The binder, a nanobody, covered a mostly helical surface of a DUF2384 domain-containing protein from Acetobacteraceae, where leucine and valine side chains lie among acidic residues. All structures and outcomes described here were computed, and none rests on a binding measurement.

Target sequence: MRPSDPSRLGFLAALGEGDLGLVDAVREGLPVQVVDDVLETGQLTAAELDRLALPRKTLAHRRALGRLSAEQSDRLVRILRVIHEAEATFANPEKAHRWLRRPTAALADNAPLDLLDTDVGARRVETLLGRIAHGIAA

Starting nanobody: EVQLVESGGGLVQPGGSLRLSCAASGYTISDLLMGWYRQAPGKGREFVAAISRRGSTEYADSVKGRFTISRDNSKNTVYLQMNSLRAEDTAVYYCAAQLSPLLGRVYWGQGTQVTVSS

The predicted pose of the binder on its target:
């Protein structure tokens, strides 16, 4: 992949400041348009967003305000970070999104996506992704 | 919706300078990762420079030391100062914005032509 790929704009900014730029963004509250991007790119369905991060009535209120709260932003970023890690681990967005939605014994027959509503759940999923990535490399 | 309008392009001799501006509307750039891309005739769009919300910058190797990206959040504008211009810098320059580094969606401006010719 060439450095000129437009998708690297976000990657390059992350390299400049690591996670600190994202911390600031979360503390200020993400612009509500991030939700539109999540839905349009298919990272989550509206039903999944409603269930895991941002109930429909809450979202309608935040659209009128233009910004998510810091708590809502933190929850959304947690979910998106795990999705991003899954996409990187499988090197295939379709496989990653299927895996995220498939119940697995390693997670007590929960789908990985369904555990992302809590930090503890998200960390379990991240640990499992790390094991998959390590096992693939081994 | 995010709208980006570039300006400041033109014809310039080799060794000359130009300053490009990108005015954003419909959104505040303080929330955005901003950057510049360029496209020469018959070629793909290539990365030129990016600036983060915190002001960290990145440049393509071919422009490093000659180009400087900056942002002025109070004017909702991003700039590209281009010095020591060369013929190979001739391209349409596009402003780009991204709301989240975790998402792949990029918003694009219409482009402004830069021509470096003796």
């Amino acid at each position: 992949m060439r450095p000129s790929d437009p998708s690297r704009l976000g990657f390059l900014a992350a390299l400049g400041e690591g996670d600190l730029g994202l911390v600031d963004a979360v503390r200020e509250g993400l612009p509500v348009q991030v939700v539109d991007d999540v839905l349009e790119t298919g990272q989550l369905t509206a039903a999944e967003l409603d269930r895991l991060a941002l109930p429909r009535k809450t979202l309608a209120h935040r659209r009128a305000l233009g910004r998510l709260s810091a708590e809502q932003s933190d929850r959304l970023v947690r979910i998106l970070r795990v999705i991003h890690e899954a996409e990187a681990t499988f090197a295939n967005p379709e496989k990653a999104h299927r895996w995220l939605r498939r119940p697995t014994a390693a997670l007590a027959d929960n789908a990985p996506l369904d555990l992302l509503d809590t930090d503890v759940g998200a960390r379990r999923v991240e640990t499992l992704l790390g094991r998959i990535a390590h096992g693939i490399a081994a | 919706e995010v709208q980006l309008v570039e300006s400041g392009g033109g014809l310039v001799q080799p060794g000359g300078s130009l300053r490009l501006s990108c005015a954003a509307s419909g959104y505040t750039i303080s929330d955005l990762l901003m950057g510049w891309y360029r496209q020469a005739p018959g070629k793909g769009r290539e990365f030129v420079a990016a600036i983060s919300r915190r002001g960290s910058t990145e440049y393509a190797d071919s422009v490093k030391g000659r180009f400087t990206i900056s942002r002025d959040n109070s004017k909702n504008t991003v700039y590209l100062q281009m010095n020591s211009l060369r013929a190979e810098d001739t391209a349409v320059y596009y402003c780009a914005a991204q709301l989240s580094p975790l998402l792949g969606r990029v918003y694009w401006g219409q482009g402004t032509q830069v021509t470096v010719s003796s």

Numbering is sequential along each chain and follows no antibody scheme. At the start, the binder's CDR1 loop lay near target Pro31, CDR2 faced target Glu17, Asp24 and Glu28, and CDR3 reached target Leu9, Val34, Asp37 and Leu80. Each step made replacements in the best design so far and was compared with it.

## Step 1: A96Y and R105K

With A96Y and R105K in CDR3, the nanobody was predicted to bind far more weakly. Binder Ala96 had only grazed target Leu9, while binder Arg105 had formed salt bridges with target Asp37 and Glu40. The variant could not be placed reliably. Lysine keeps the charge but lacks arginine's broad hydrogen-bonding group, and tyrosine needs much more room than alanine, so either may have been responsible.

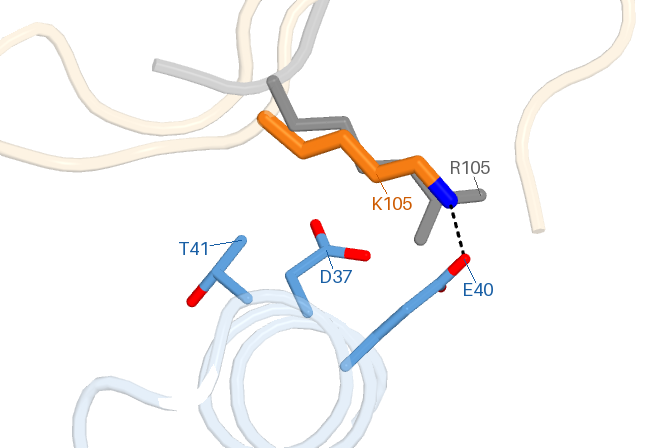
R105K beside target Asp37, Glu40 and Thr41, with the old side chain in gray, the new one in orange and target residues in blue. Each close-up shows one of several predicted models, with close polar atoms joined by dashes; the text follows the consensus of the predictions, so the two can differ.

## Step 2: S52W and P101T

The modelled interface deteriorated with S52W in CDR2 and P101T in CDR3. Binder Ser52 had hydrogen-bonded to target Glu17, whereas binder Pro101 had no consistent partner. Losing the serine hydroxyl or the proline's backbone restraint could have mattered, but the variant's position was too uncertain to tell.

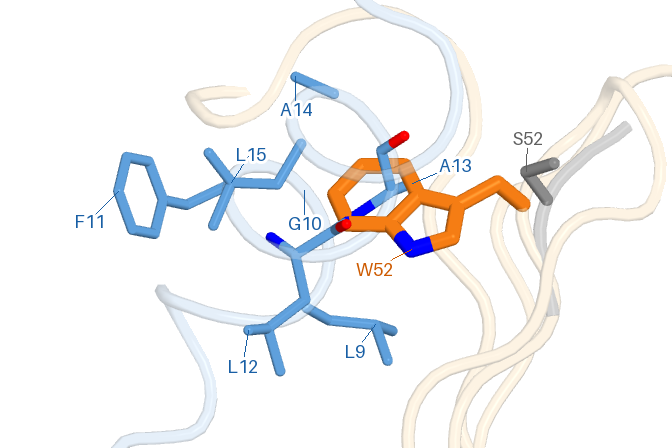
S52W, laid onto the earlier design's pose, near target Leu9 through Leu15.

## Step 3: G35S

G35S alone, at the end of CDR1, made predicted binding far weaker. Binder Gly35 had made no stable contact with the target, and the variant had no dependable placement, so contacts did not explain the loss. Even a small side chain may have disturbed the nanobody's own packing here.

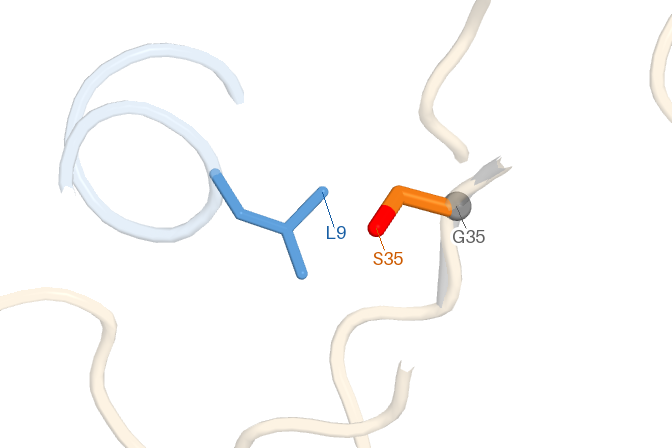
G35S, laid onto the earlier design's pose, with target Leu9.

## Step 4: L33Y and R105Y

Combining L33Y in CDR1 with R105Y in CDR3 caused a large deterioration of the modelled interface. Binder Leu33 had lightly brushed target Leu9, and neither tyrosine could be located with confidence. A neutral ring at binder position 105 cannot form the salt bridges to target Asp37 and Glu40, a plausible cost, although added bulk at position 33 may have contributed.

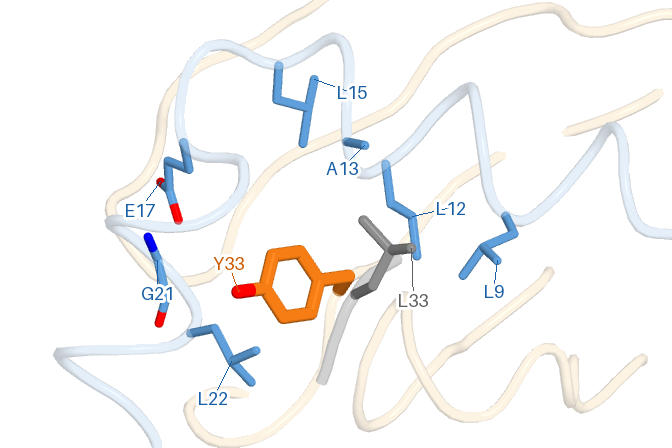
L33Y among target residues including Leu9, Leu12, Ala13 and Leu22.

## Step 5: D31Q and L33N

The CDR1 pair D31Q and L33N was predicted to bind much more weakly. Binder Asp31 had rested against target Pro31 and paired with target Arg67, but also lay near the like charge of target Glu28. Glutamine would remove both the repulsion and the salt bridge, while asparagine made binder position 33 polar. No reliable complex emerged, and the effects could not be separated.

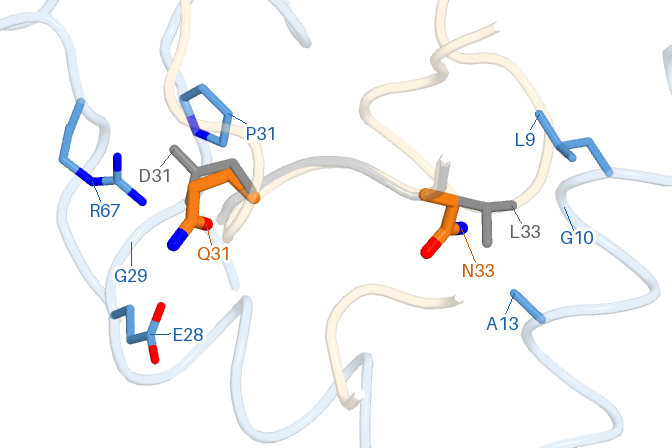
D31Q and L33N, laid onto the earlier design's pose, near target Leu9, Glu28, Pro31 and Arg67.

## Step 6: S56D and L99R

After S56D in CDR2 and L99R in CDR3, the modelled interface deteriorated sharply. Binder Ser56 had hydrogen-bonded to target Glu17, and binder Leu99 had covered target Pro31 and Val34. The new contacts were uncertain, but both replacements appeared chemically mismatched: one would put an acid beside an acid, the other a charge on a nonpolar patch.

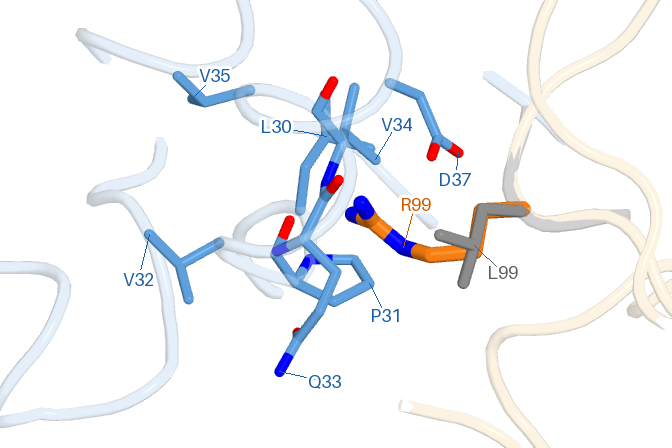
L99R, laid onto the earlier design's pose, near target Pro31, Gln33, Val34 and Asp37.

## Step 7: M34Y and R105Q

M34Y in CDR1 with R105Q in CDR3 weakened predicted binding, so the starting nanobody remained the best design so far. Binder Met34 had no regular target partner, and the variant found no well-defined position. Glutamine at binder position 105 gave up the charge that complemented target Asp37 and Glu40, while the tyrosine may have acted through the nanobody's fold.

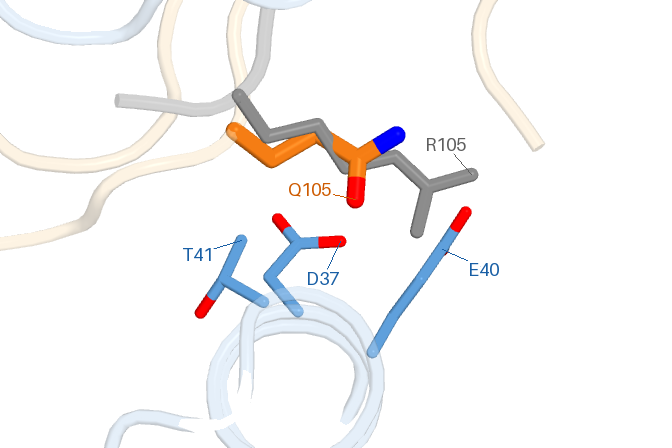
R105Q beside target Asp37, Glu40 and Thr41.

## Step 8: Y27M and P101H

With Y27M in CDR1 and P101H in CDR3, the nanobody was predicted to bind far more tightly, and both replacements were carried forward. Binder Met27 kept the tyrosine's contact with target Gln33 but not with target Pro31. Binder His101 reached target Ala13, where proline had made no lasting contact, and the backbone of binder Leu102 gained a hydrogen bond to target Gln43. These gains suggested a better-seated CDR3, though neither replacement was tested alone.

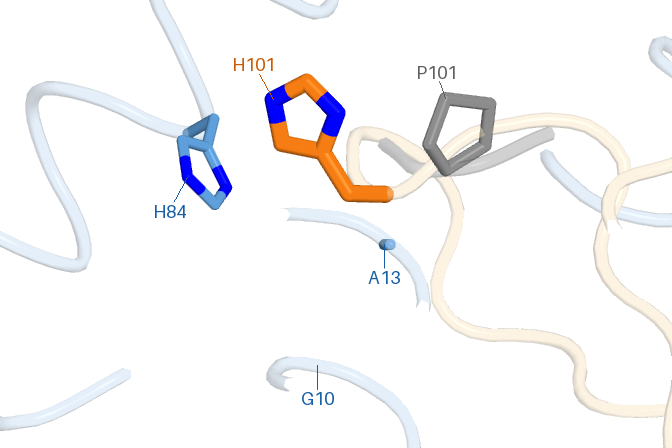
P101H with target Gly10, Ala13 and His84.

## Step 9: H101P and V106I

The modelled interface deteriorated with H101P and V106I in CDR3, and neither was kept. The restored binder Pro101 only skimmed target Leu12, whereas histidine had lain against target Ala13. Binder Ile106 met target Ser7 in place of Leu9. The nanobody shifted, bringing its Met27 onto target Pro31 and taking its Arg54 off target Leu20. This was consistent with a useful role for histidine, but the larger isoleucine could also have caused the shift.

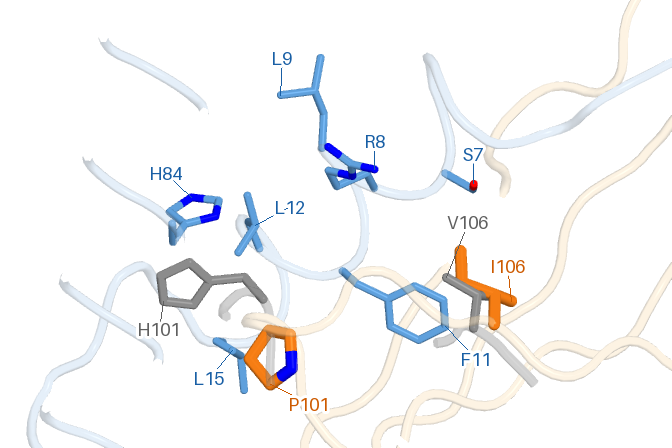
H101P and V106I near target Ser7, Leu9, Leu12 and His84.

## Step 10: S100T and R105E

S100T and R105E, both in CDR3, gave far weaker predicted binding and were dropped. Binder Ser100 had made marginal contact with target Leu22, while binder Arg105 lay against target Asp37 and formed a salt bridge with target Glu40. The variant's placement was unreliable. Glutamate would be expected to repel both acids, although an effect of the branched threonine could not be excluded.

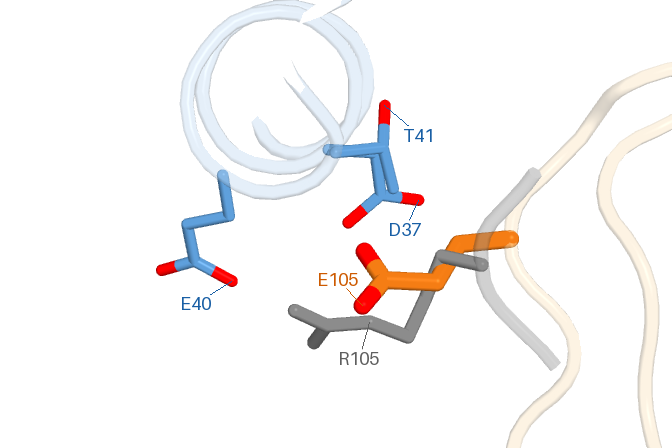
R105E, laid onto the earlier design's pose, beside target Asp37, Glu40 and Thr41.

## Step 11: S52R

S52R in CDR2 left predicted binding essentially unchanged and was not adopted. Binder Ser52 had by now settled against target Gly16. Arginine instead hydrogen-bonded to the backbone of target Leu15 and lay along target Glu17 and Asp19. Binder Arg53 gained contact with target Ala25, and binder Arg54 with target Asp19, including a backbone hydrogen bond. The site thus accepted a long side chain, but the cost of ordering and desolvating it may have cancelled the added contacts.

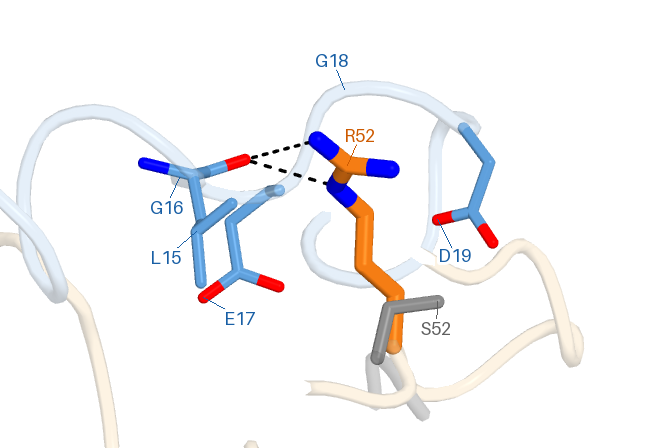
S52R beside target Leu15 through Asp19.

## Step 12: R53K and H101S

The modelled interface deteriorated greatly with R53K in CDR2 and H101S in CDR3, and the pair was discarded. In the best design so far, binder Arg53 made only glancing contact with target Glu17, Gly21, Leu22 and Ala25, and binder His101 rested on target Ala13. The variant had no trustworthy pose. Both replacements shortened a side chain, so lost reach at either site was a possible cause.

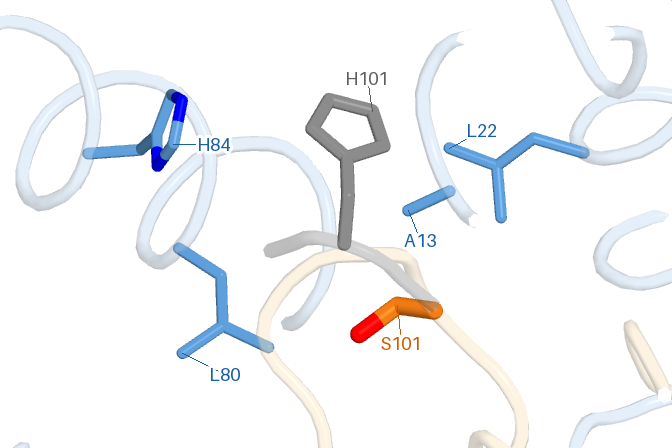
H101S, laid onto the earlier design's pose, with target Ala13, Leu22, Leu80 and His84.

## Step 13: L102Q

The single CDR3 replacement L102Q was predicted to weaken binding greatly and was not kept. Binder Leu102 had nestled against target Leu80, Arg81 and His84, with its backbone bonded to target Gln43. With glutamine, which is similar in size but polar, the nanobody could no longer be placed confidently. This part of the target therefore appeared to need a nonpolar partner.

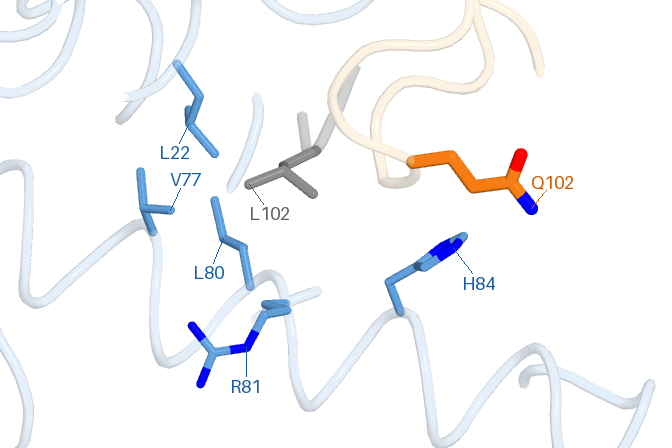
L102Q with target Leu22, Val77, Leu80, Arg81 and His84.

## Step 14: G104K

G104K in CDR3 improved the modelled interface and was carried forward. Binder Gly104 had scarcely reached target Thr41 and Gln43, whereas lysine lay against both and formed a salt bridge with target Glu87. As the only replacement, it accounted for the gain, probably because its hydrocarbon stem covered unused surface while its charged tip reached an acid.

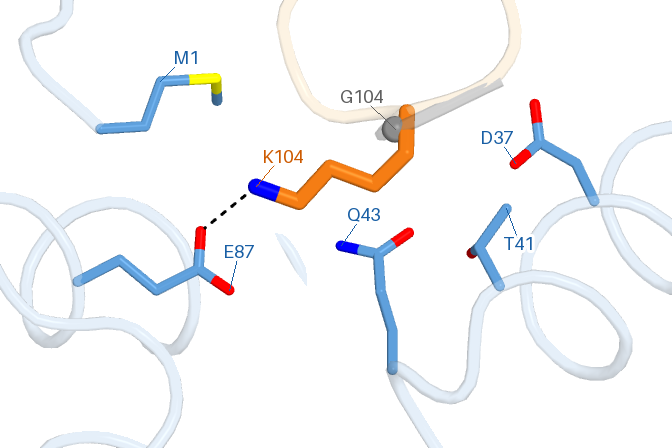
G104K near target Asp37, Thr41, Gln43 and Glu87.

## Step 15: Q98I

With Q98I in CDR3, the nanobody was predicted to bind far more weakly, so glutamine stayed. Binder Gln98 had pressed against target Leu12, and the variant's position was poorly defined. A nonpolar neighbour might seem to suit isoleucine, so that contact did not explain the loss. Branching close to the backbone may have distorted the loop.

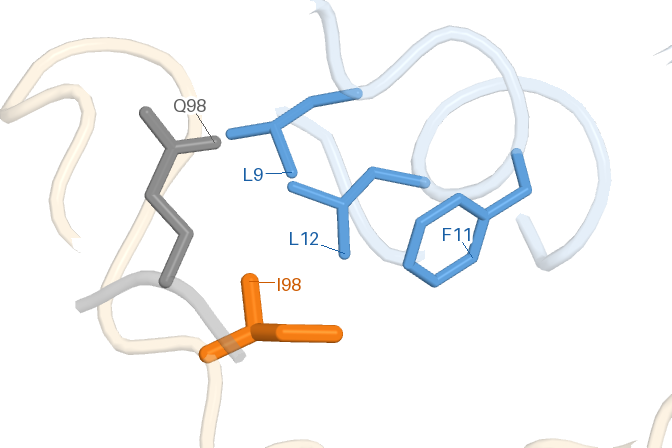
Q98I beside target Leu9, Phe11 and Leu12.

## Step 16: L99Y and L103I

The CDR3 pair L99Y and L103I gave tighter predicted binding, and both were retained. Binder Tyr99 covered target Pro31, Gln33 and Val34, as leucine had. Binder Ile103 kept target Val34 but exchanged target Asp37 and Leu80 for Val38. Elsewhere, binder His101 reached target His84, the backbone of binder Lys104 hydrogen-bonded to target Gln43, and binder Tyr107 hydrogen-bonded to target Gln33, which binder Met27 no longer touched. The loop seemed to fit more closely as a whole, and neither replacement could be credited separately.

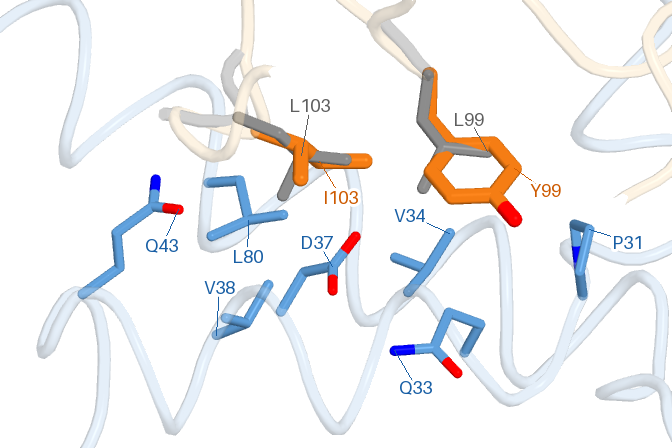
L103I and L99Y near target Pro31, Gln33, Val34, Val38 and Leu80.

## Step 17: S56V and L102A

S56V in CDR2 with L102A in CDR3 made the modelled interface deteriorate severely, and neither was kept. Binder position 56 stayed peripheral, with valine brushing target Asp19 as well as Leu15. Binder Ala102 preserved the backbone bond to target Gln43 and contact with target Leu80, but lost target Arg81 and His84. Binder Tyr37 also parted from target Arg8, and binder Arg53 lost its salt bridge to target Glu28, although binder Trp108 gained target Pro6. Given step 13, the shortened side chain at position 102 was the likelier cause, but it was not isolated.

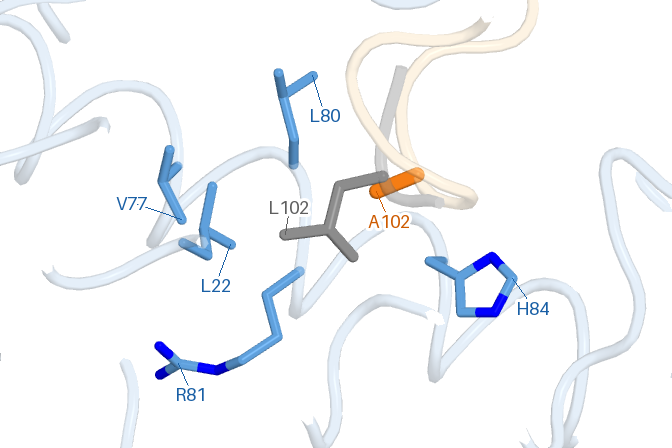
L102A with target Leu22, Val77, Leu80, Arg81 and His84.

## The final design and the target's preferences

The best design overall came from step 16. It carried Y27M, L99Y, P101H, L103I and G104K, had a confidently modelled interface, and was predicted to bind far more tightly than the starting nanobody.

Final sequence: EVQLVESGGGLVQPGGSLRLSCAASGMTISDLLMGWYRQAPGKGREFVAAISRRGSTEYADSVKGRFTISRDNSKNTVYLQMNSLRAEDTAVYYCAAQYSHLIKRVYWGQGTQVTVSS

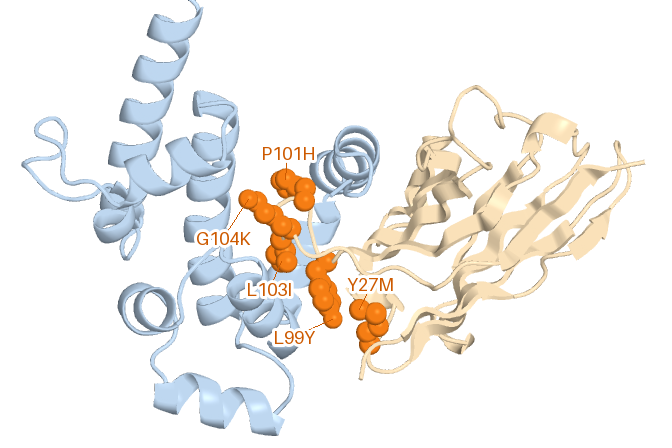
The whole final complex, with the target in pale blue, the binder in pale orange and side chains that differ from the start as orange spheres.

The predictions favored a binder whose CDR3 covered the target's helices with nonpolar and aromatic side chains. The clearest case was leucine at binder position 102, against target Leu80, Arg81 and His84. Binder Tyr99 and Ile103 around target Val34, and binder His101 against target Ala13, Glu17 and His84, were also favored, though only as members of pairs.

Around this patch, the favored design met target acids with positive charges. Binder Lys104, paired with target Glu87, helped on its own. Binder Arg105 engaged target Asp37 and Glu40, and every variant lacking it fared worse, always alongside another replacement. In CDR2, binder Arg53 and Arg54 paired with target Glu28 and Asp24, while the binder's framework residues Tyr37 and Phe47 extended the interface to target Arg8 and Phe11.

The predictions disfavored polar glutamine at binder position 102, serine in place of Gly35 and isoleucine in place of Gln98. Less directly, they argued against shortening binder Leu102, charging position 99, or facing the target's acids with further acids. Extra contacts alone, as with arginine at binder position 52, did not ensure tighter predicted binding.